The target is a bacterial GIY-YIG domain-containing protein, and the sequence used here may be just one domain of it.

Target sequence: MPYMYIVECSDGSFYVGSTWVLERRVWEHNNGGGVEYTRRRRPVRLVYHEKYERISEAYGREKQVQNWSRAKRQALIDGRPQDLPMLSRWPSDPEDEPSVE

The site combines a helical face with a neighbouring strand and nearby loops, and the binder is a nanobody.

Starting design: EVQLVESGGGVVQPGGSLRLSCAASGFTISPYWLYWYRQAAGIERELIASIDPDGDTAYVDSVKGRFTISRDNSENTMYLQMNSLRAEDTGLYYCAAQNLRKPREGRGAPLMYWGQGTLVTVSS

Predicted starting complex, target first:
Amino acid sequence: MPYMYIVECSDGSFYVGSTWVLERRVWEHNNGGGVEYTRRRRPVRLVYHEKYERISEAYGREKQVQNWSRAKRQALIDGRPQDLPMLSRWPSDPEDEPSVE
Amino acid sequence: EVQLVESGGGVVQPGGSLRLSCAASGFTISPYWLYWYRQAAGIERELIASIDPDGDTAYVDSVKGRFTISRDNSENTMYLQMNSLRAEDTGLYYCAAQNLRKPREGRGAPLMYWGQGTLVTVSS
């Protein structure tokens, strides 16, 4: 069964991918069989996954999530999908400083 | 019930060595990926070493050749041998575990167990 997944790299960055077998893919990233980005940032660990019926669905989700900010990826990892609409908001107007109350 | 407990931290001079232990209780480590993290003051926790169930290891470049992660499944314990210690190695060291052979159905983060941390201070 195919997956979209997110790994956290040694520098704290996230890498988003898709694969048929999660354990094997994480092993590949840590043992030189991954991509250049993760190979330079080993070790990595799995922080998130979504199961799909078809690899094309997992790949489509991968491409979607790859375009997200770190804050949006973090919300997904933390199980807070309800925060995604607010995290897409452009930084706003003058007086962005929070109230001191 | 489930615990990871680090030990072996302390104060050491540059160039010295320490061996950290991470003892697990409430679960058996054999199917788990095991990790060491390091957290210096004012910085986010960093993943520095991993060991898989079959004994394959990975390290961040700053510790390669100096640190060795190992596991002893019969003692339900993981270790970090730290040699040639430097001032920048000072920090809290955490162990962690996750089982990648039993992924959750659907979606989510895999279950992750964390220790409380042990302090390593490298000072002259």

Residues are numbered sequentially along each chain, not by an antibody scheme. All structures and outcomes here are computed, so each verdict reflects a predicted interface and not a measured affinity.

In the starting model, the binder's CDR3 loop touches the target helix around Glu23 and Val26, and follows the target strand from Arg45 to Lys51. CDR1, CDR2 and framework residues cover the adjoining surface, including the target's Trp27, Asn30 and Pro43. Each variant makes one edit to the reference, the best binder so far, which at first is the starting design.

## Variant 1: position 101

Changing arginine 101 to tyrosine is predicted to be very harmful. In the reference, this CDR3 arginine lies against the target's Glu23 and forms a salt bridge with it. The variant cannot be placed on the target with confidence, plausibly because a neutral aromatic ring cannot replace that charge pairing.

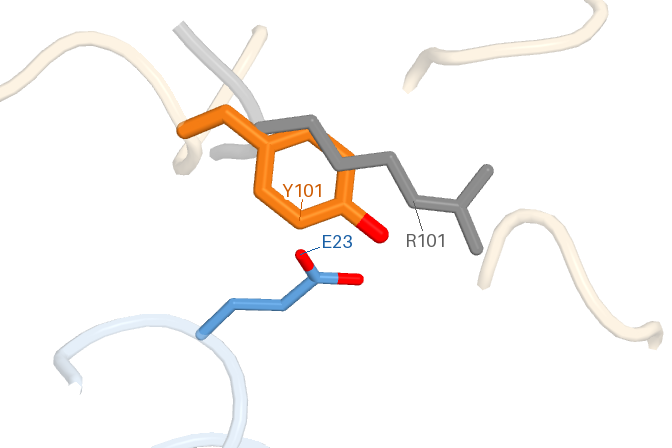
Arginine 101 to tyrosine, overlaid on the reference pose near target Glu23, with the old side chain gray, the new one orange and target residues blue. Dashes in these pictures mark polar contacts in a single prediction; the description keeps to bonds found in a majority of the models.

## Variant 2: position 109

Alanine 109 to glycine is predicted to be harmless, though no improvement, so alanine stays. This CDR3 residue only grazes the target's Val47, Tyr48 and Ile77, and glycine still brushes Val47 and Tyr48. The methyl group appears to contribute little.

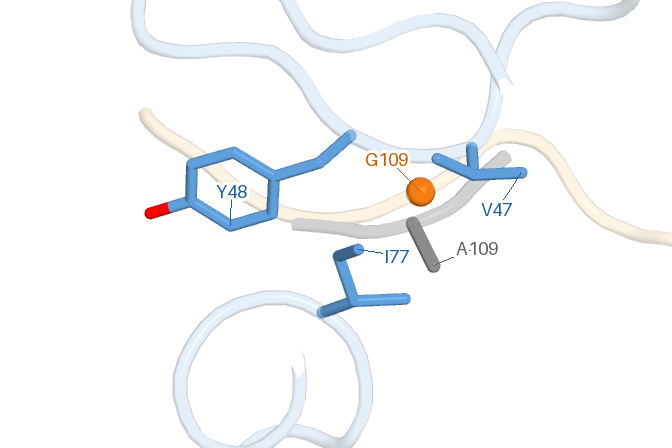
Alanine 109 to glycine, beside target Val47, Tyr48 and Ile77.

## Variant 3: position 100

With leucine 100 changed to valine, the nanobody is predicted to bind far more weakly. Leu100, in CDR3, rests against Glu23 and Val26 on the target's helix and Leu46 on its strand. The variant has no dependable binding model. Valine is also hydrophobic but is one carbon shorter, so it may fail to span these surfaces.

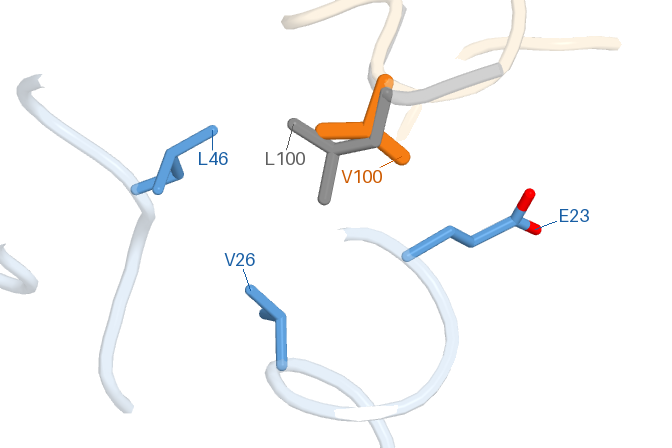
Leucine 100 to valine, overlaid on the reference pose with target Glu23, Val26 and Leu46.

## Variant 4: position 108

Glycine 108 to histidine comes out far behind in the prediction. The CDR3 backbone here hydrogen-bonds to the target's His49, including a direct backbone-to-backbone link. No convincing complex emerges with histidine. Such close pairing probably depends on glycine's small size or its freedom to adopt unusual backbone angles.

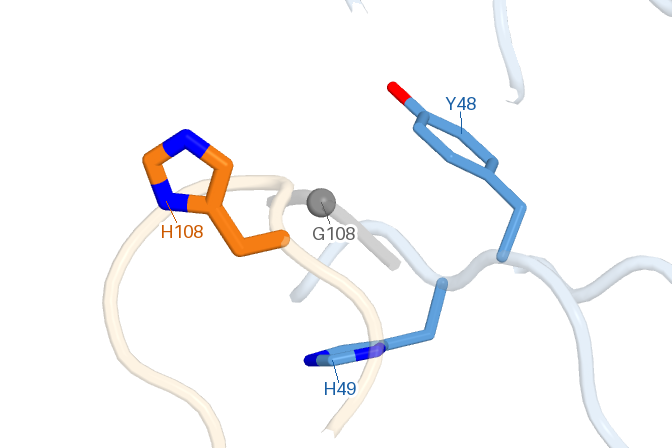
Glycine 108 to histidine, overlaid on the reference pose with target Tyr48 and His49.

## Variant 5: position 100

Leucine 100 to isoleucine is predicted to be helpful, and this variant becomes the reference. Ile100 keeps the contacts with the target's Glu23, Val26 and Leu46, and also reaches its Leu22. Elsewhere, binder Trp33 gains a hydrogen bond to target Glu23, and binder Pro103 settles against target His49.

Isoleucine is the same size as leucine but branches nearer the backbone. Valine shares that branching and fares poorly, so the likely benefit is a better shape with no loss of length.

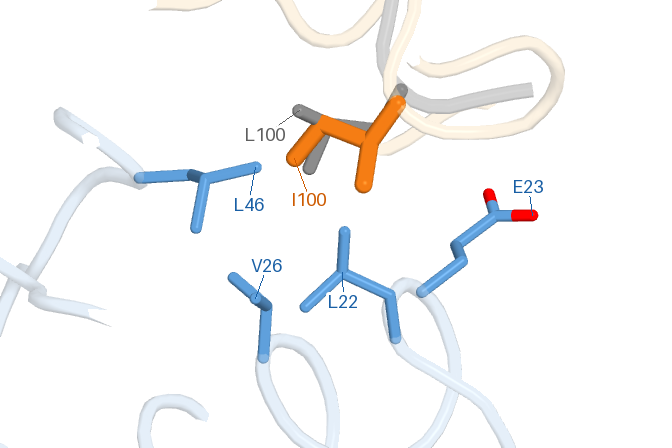
Leucine 100 to isoleucine, among target Leu22, Glu23, Val26 and Leu46.

## Variant 6: position 107

Arginine 107 to serine comes out far behind the new reference in the prediction. Arg107, in CDR3, lies along the target's Glu50 and makes a salt bridge with it, despite the target's positive Arg61 close by. With serine, the binder's placement is uncertain. Losing the bridge and the packing seems to outweigh any relief from repulsion.

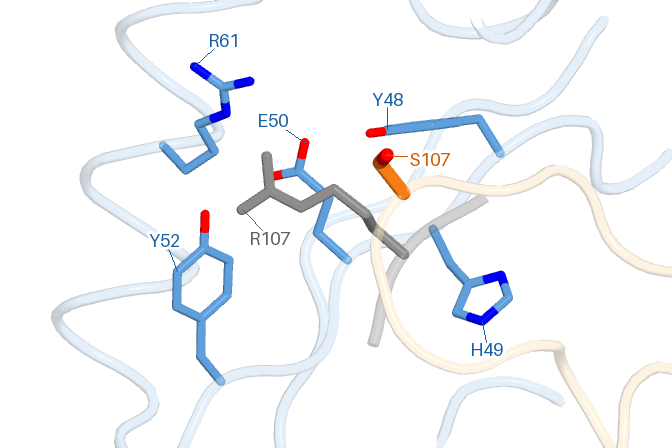
Arginine 107 to serine, overlaid on the reference pose with target residues including Glu50 and Arg61.

## Variant 7: position 101

Changing arginine 101 to serine gives a design predicted to bind much more weakly. Serine has neither the length nor the charge to reproduce the salt bridge to the target's Glu23, and no reliable complex is found. A large neutral replacement and a small one both fare badly, which points to the positive charge as the important feature.

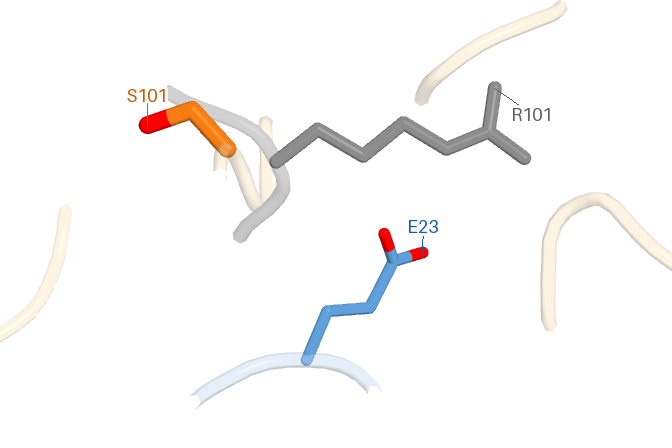
Arginine 101 to serine, overlaid on the reference pose beside target Glu23.

## Variant 8: position 100

Isoleucine 100 to threonine is predicted to be strongly harmful. Ile100 sits among the target's Leu22, Glu23, Val26 and Leu46, whereas the variant has no well-defined position on the target. Threonine is short, like valine, and also brings a hydroxyl into a largely nonpolar patch. Both properties probably count against it.

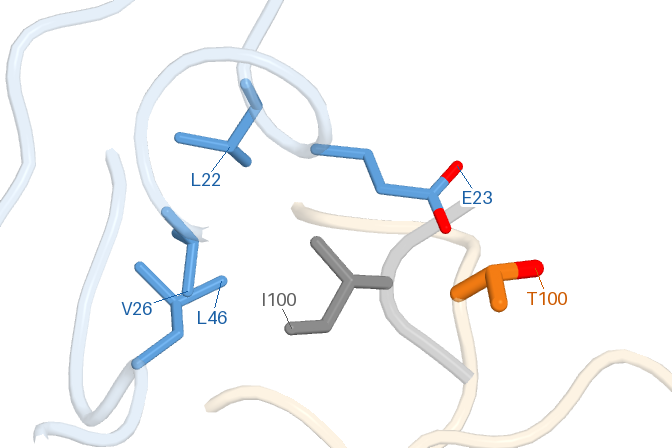
Isoleucine 100 to threonine, overlaid on the reference pose with target Leu22, Glu23, Val26 and Leu46.

## Variant 9: position 106

The prediction puts glycine 106 to histidine far behind the reference. Gly106, in CDR3, forms a main-chain hydrogen bond with the backbone of the target's Lys51. The variant yields no trustworthy arrangement. As at binder position 108, a bulky side chain may keep the loop from lying close along the strand.

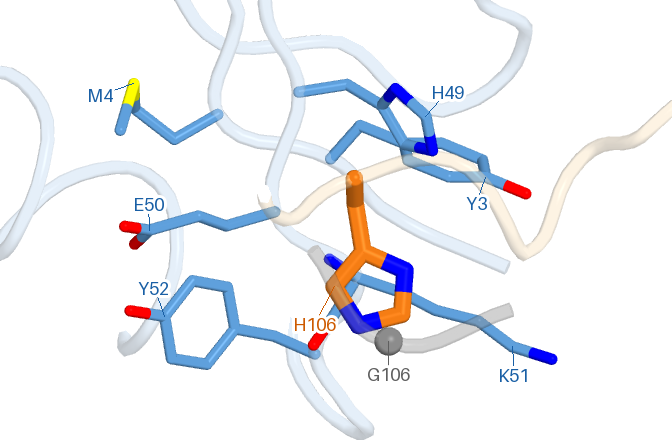
Glycine 106 to histidine, overlaid on the reference pose with target residues including Tyr3, Glu50 and Lys51.

## Variant 10: position 103

With proline 103 changed to leucine, the nanobody is predicted to bind more tightly, and the edit joins Ile100 in the reference. The CDR3 proline touches the target's Tyr3, Leu22 and His49, while leucine packs against only Tyr3 and His49. The contacts alone therefore do not explain the gain. Leucine may fit those rings better, or removing proline's backbone constraint may let the loop relax.

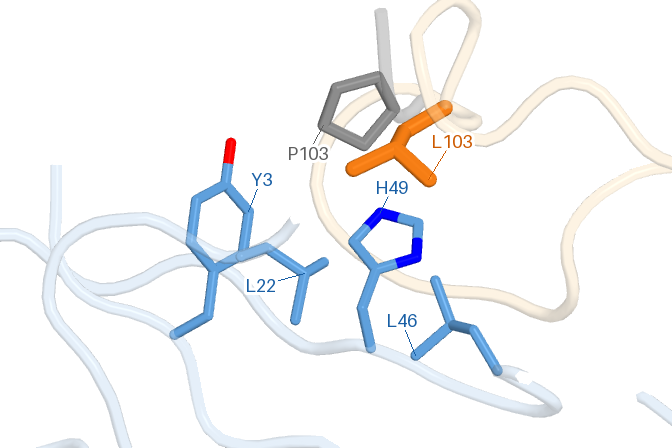
Proline 103 to leucine, near target Tyr3, Leu22, Leu46 and His49.

## Variant 11: position 107

Arginine 107 to serine, now made in the reference carrying Leu103, is again predicted to be very harmful. Arg107 still pairs with the target's Glu50 in that reference, and without it the complex cannot be modelled confidently. The improvement elsewhere in the loop apparently does not make this salt bridge dispensable.

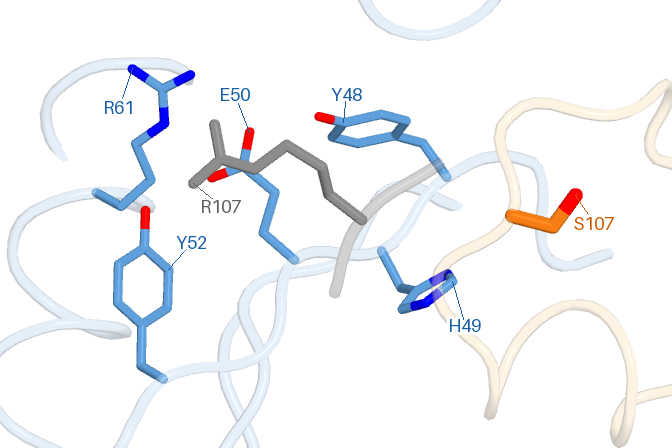
Arginine 107 to serine, overlaid on the updated reference pose with target residues including Glu50 and Arg61.

## Variant 12: position 98

Glutamine 98 to histidine gives a variant predicted to bind far more weakly. Gln98, early in CDR3, hydrogen-bonds to the backbone of the target's Leu46, and the variant lacks a credible bound structure. Histidine can form hydrogen bonds too, but its shorter, stiffer side chain may not put a donor or acceptor where this backbone needs one.

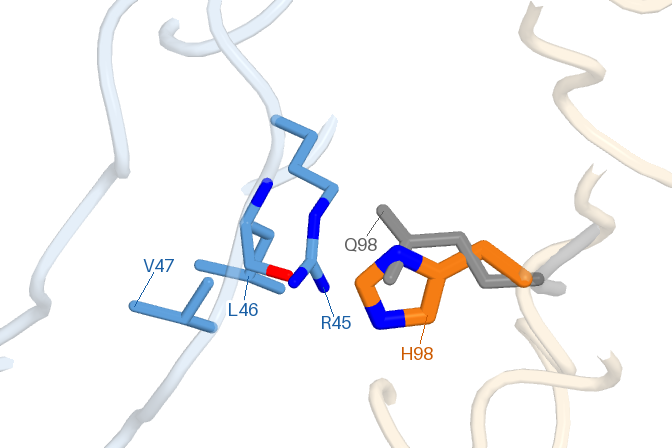
Glutamine 98 to histidine, overlaid on the reference pose with target Arg45, Leu46 and Val47.

## Variant 13: position 103

Leucine 103 to isoleucine comes out about level in the prediction, so leucine is retained. Isoleucine preserves the packing against the target's Tyr3 and His49 and adds its Leu22. Binder Ile100 also regains contact with target Leu22, which is absent from the current reference, and binder Glu105 gains packing and a salt bridge with target Lys51. Extra contacts need not mean a better design: either hydrophobic side chain seems sufficient here.

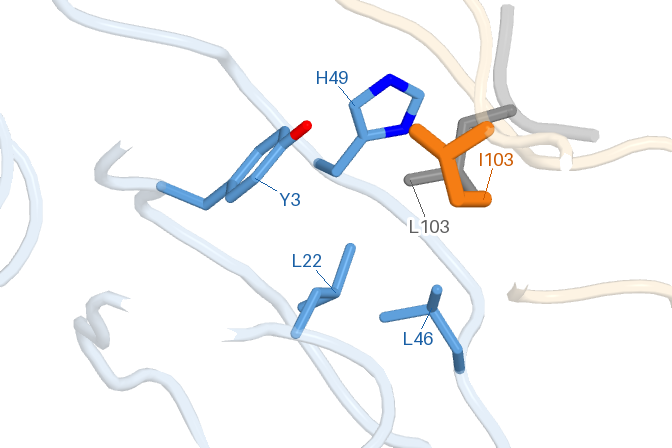
Leucine 103 to isoleucine, near target Tyr3, Leu22, Leu46 and His49.

## Variant 14: position 56

Aspartate 56 to serine, in CDR2, is predicted to be harmless but brings no clear gain, and the reference keeps aspartate. Both residues hydrogen-bond to the target's Trp27. Since a neutral hydroxyl serves about as well as a carboxylate, the negative charge appears unnecessary.

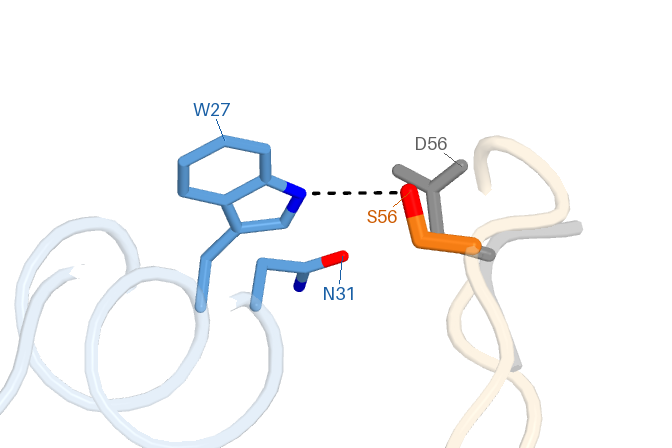
Aspartate 56 to serine, beside target Trp27 and Asn31.

## Variant 15: position 110

Changing proline 110 to phenylalanine is predicted to be severely harmful. This CDR3 proline nestles against the target's Leu46 and Val47, and the variant cannot be positioned reliably. The larger ring may crowd the strand, and the loop may also lose useful rigidity. Compared with position 103, this suggests that each proline must be judged in its own surroundings.

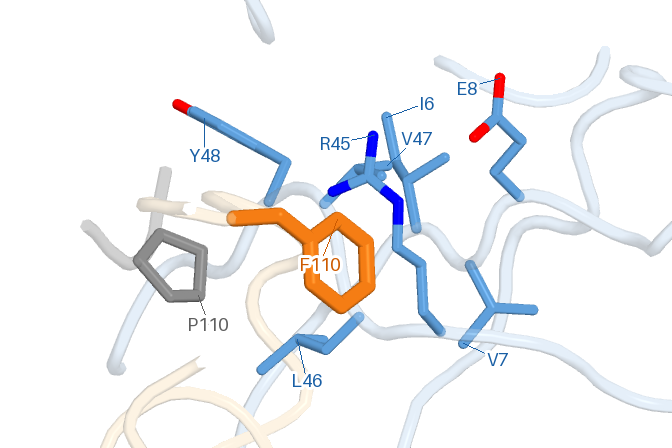
Proline 110 to phenylalanine, overlaid on the reference pose with target residues including Arg45, Leu46 and Val47.

## Variant 16: position 103

Leucine 103 to asparagine comes out far behind in the prediction. Leu103 lies against the rings of the target's Tyr3 and His49, while the variant's binding mode is unresolved. Asparagine has a broadly similar outline but is polar, and burying its amide without hydrogen-bond partners is costly. Proline, leucine and isoleucine all fare better, suggesting that this spot needs nonpolar surface.

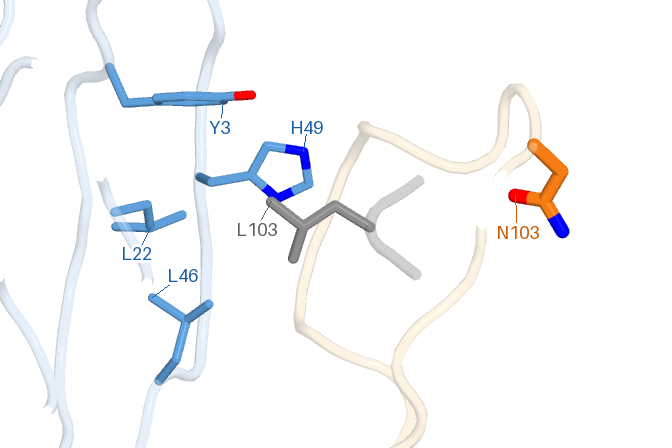
Leucine 103 to asparagine, overlaid on the reference pose with target Tyr3, Leu22, Leu46 and His49.

## What the target wants from a binder

The best design overall is variant 10, which carries leucine 100 to isoleucine and proline 103 to leucine. It comes out far ahead of the start in the prediction, although confidence in its modelled interface is moderate.

Final design: EVQLVESGGGVVQPGGSLRLSCAASGFTISPYWLYWYRQAAGIERELIASIDPDGDTAYVDSVKGRFTISRDNSENTMYLQMNSLRAEDTGLYYCAAQNIRKLREGRGAPLMYWGQGTLVTVSS

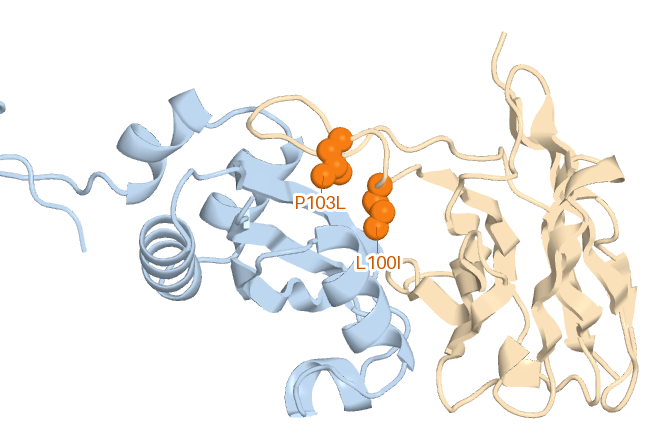
The final complex, with the target pale blue, the binder pale orange and the side chains that differ from the start as orange spheres.

The predictions favor a CDR3 that lies close along the target's strand while reaching across to its helix. At binder position 100 they prefer a hydrophobic side chain long enough to bridge the two, with isoleucine ahead of leucine. At 103, leucine or isoleucine suits the target's Tyr3 and His49. Arginines at binder positions 101 and 107 pair with the target's Glu23 and Glu50, respectively.

Along the strand, the predictions favor keeping the binder's Gln98, Gly106 and Gly108 for hydrogen bonds to the target's backbone, and Pro110 for compact packing. The binder's Trp33, Tyr35, Tyr37, Leu47, Ala58 and Met112 also make contact, but no variant tests them. There is some latitude at binder positions 56 and 109, which accept serine and glycine, respectively.

The changes to avoid in the binder, according to the predictions, are short or polar residues at 100, a polar residue at 103, neutral replacements for either arginine, histidine at 98, and bulky rings at 106, 108 or 110.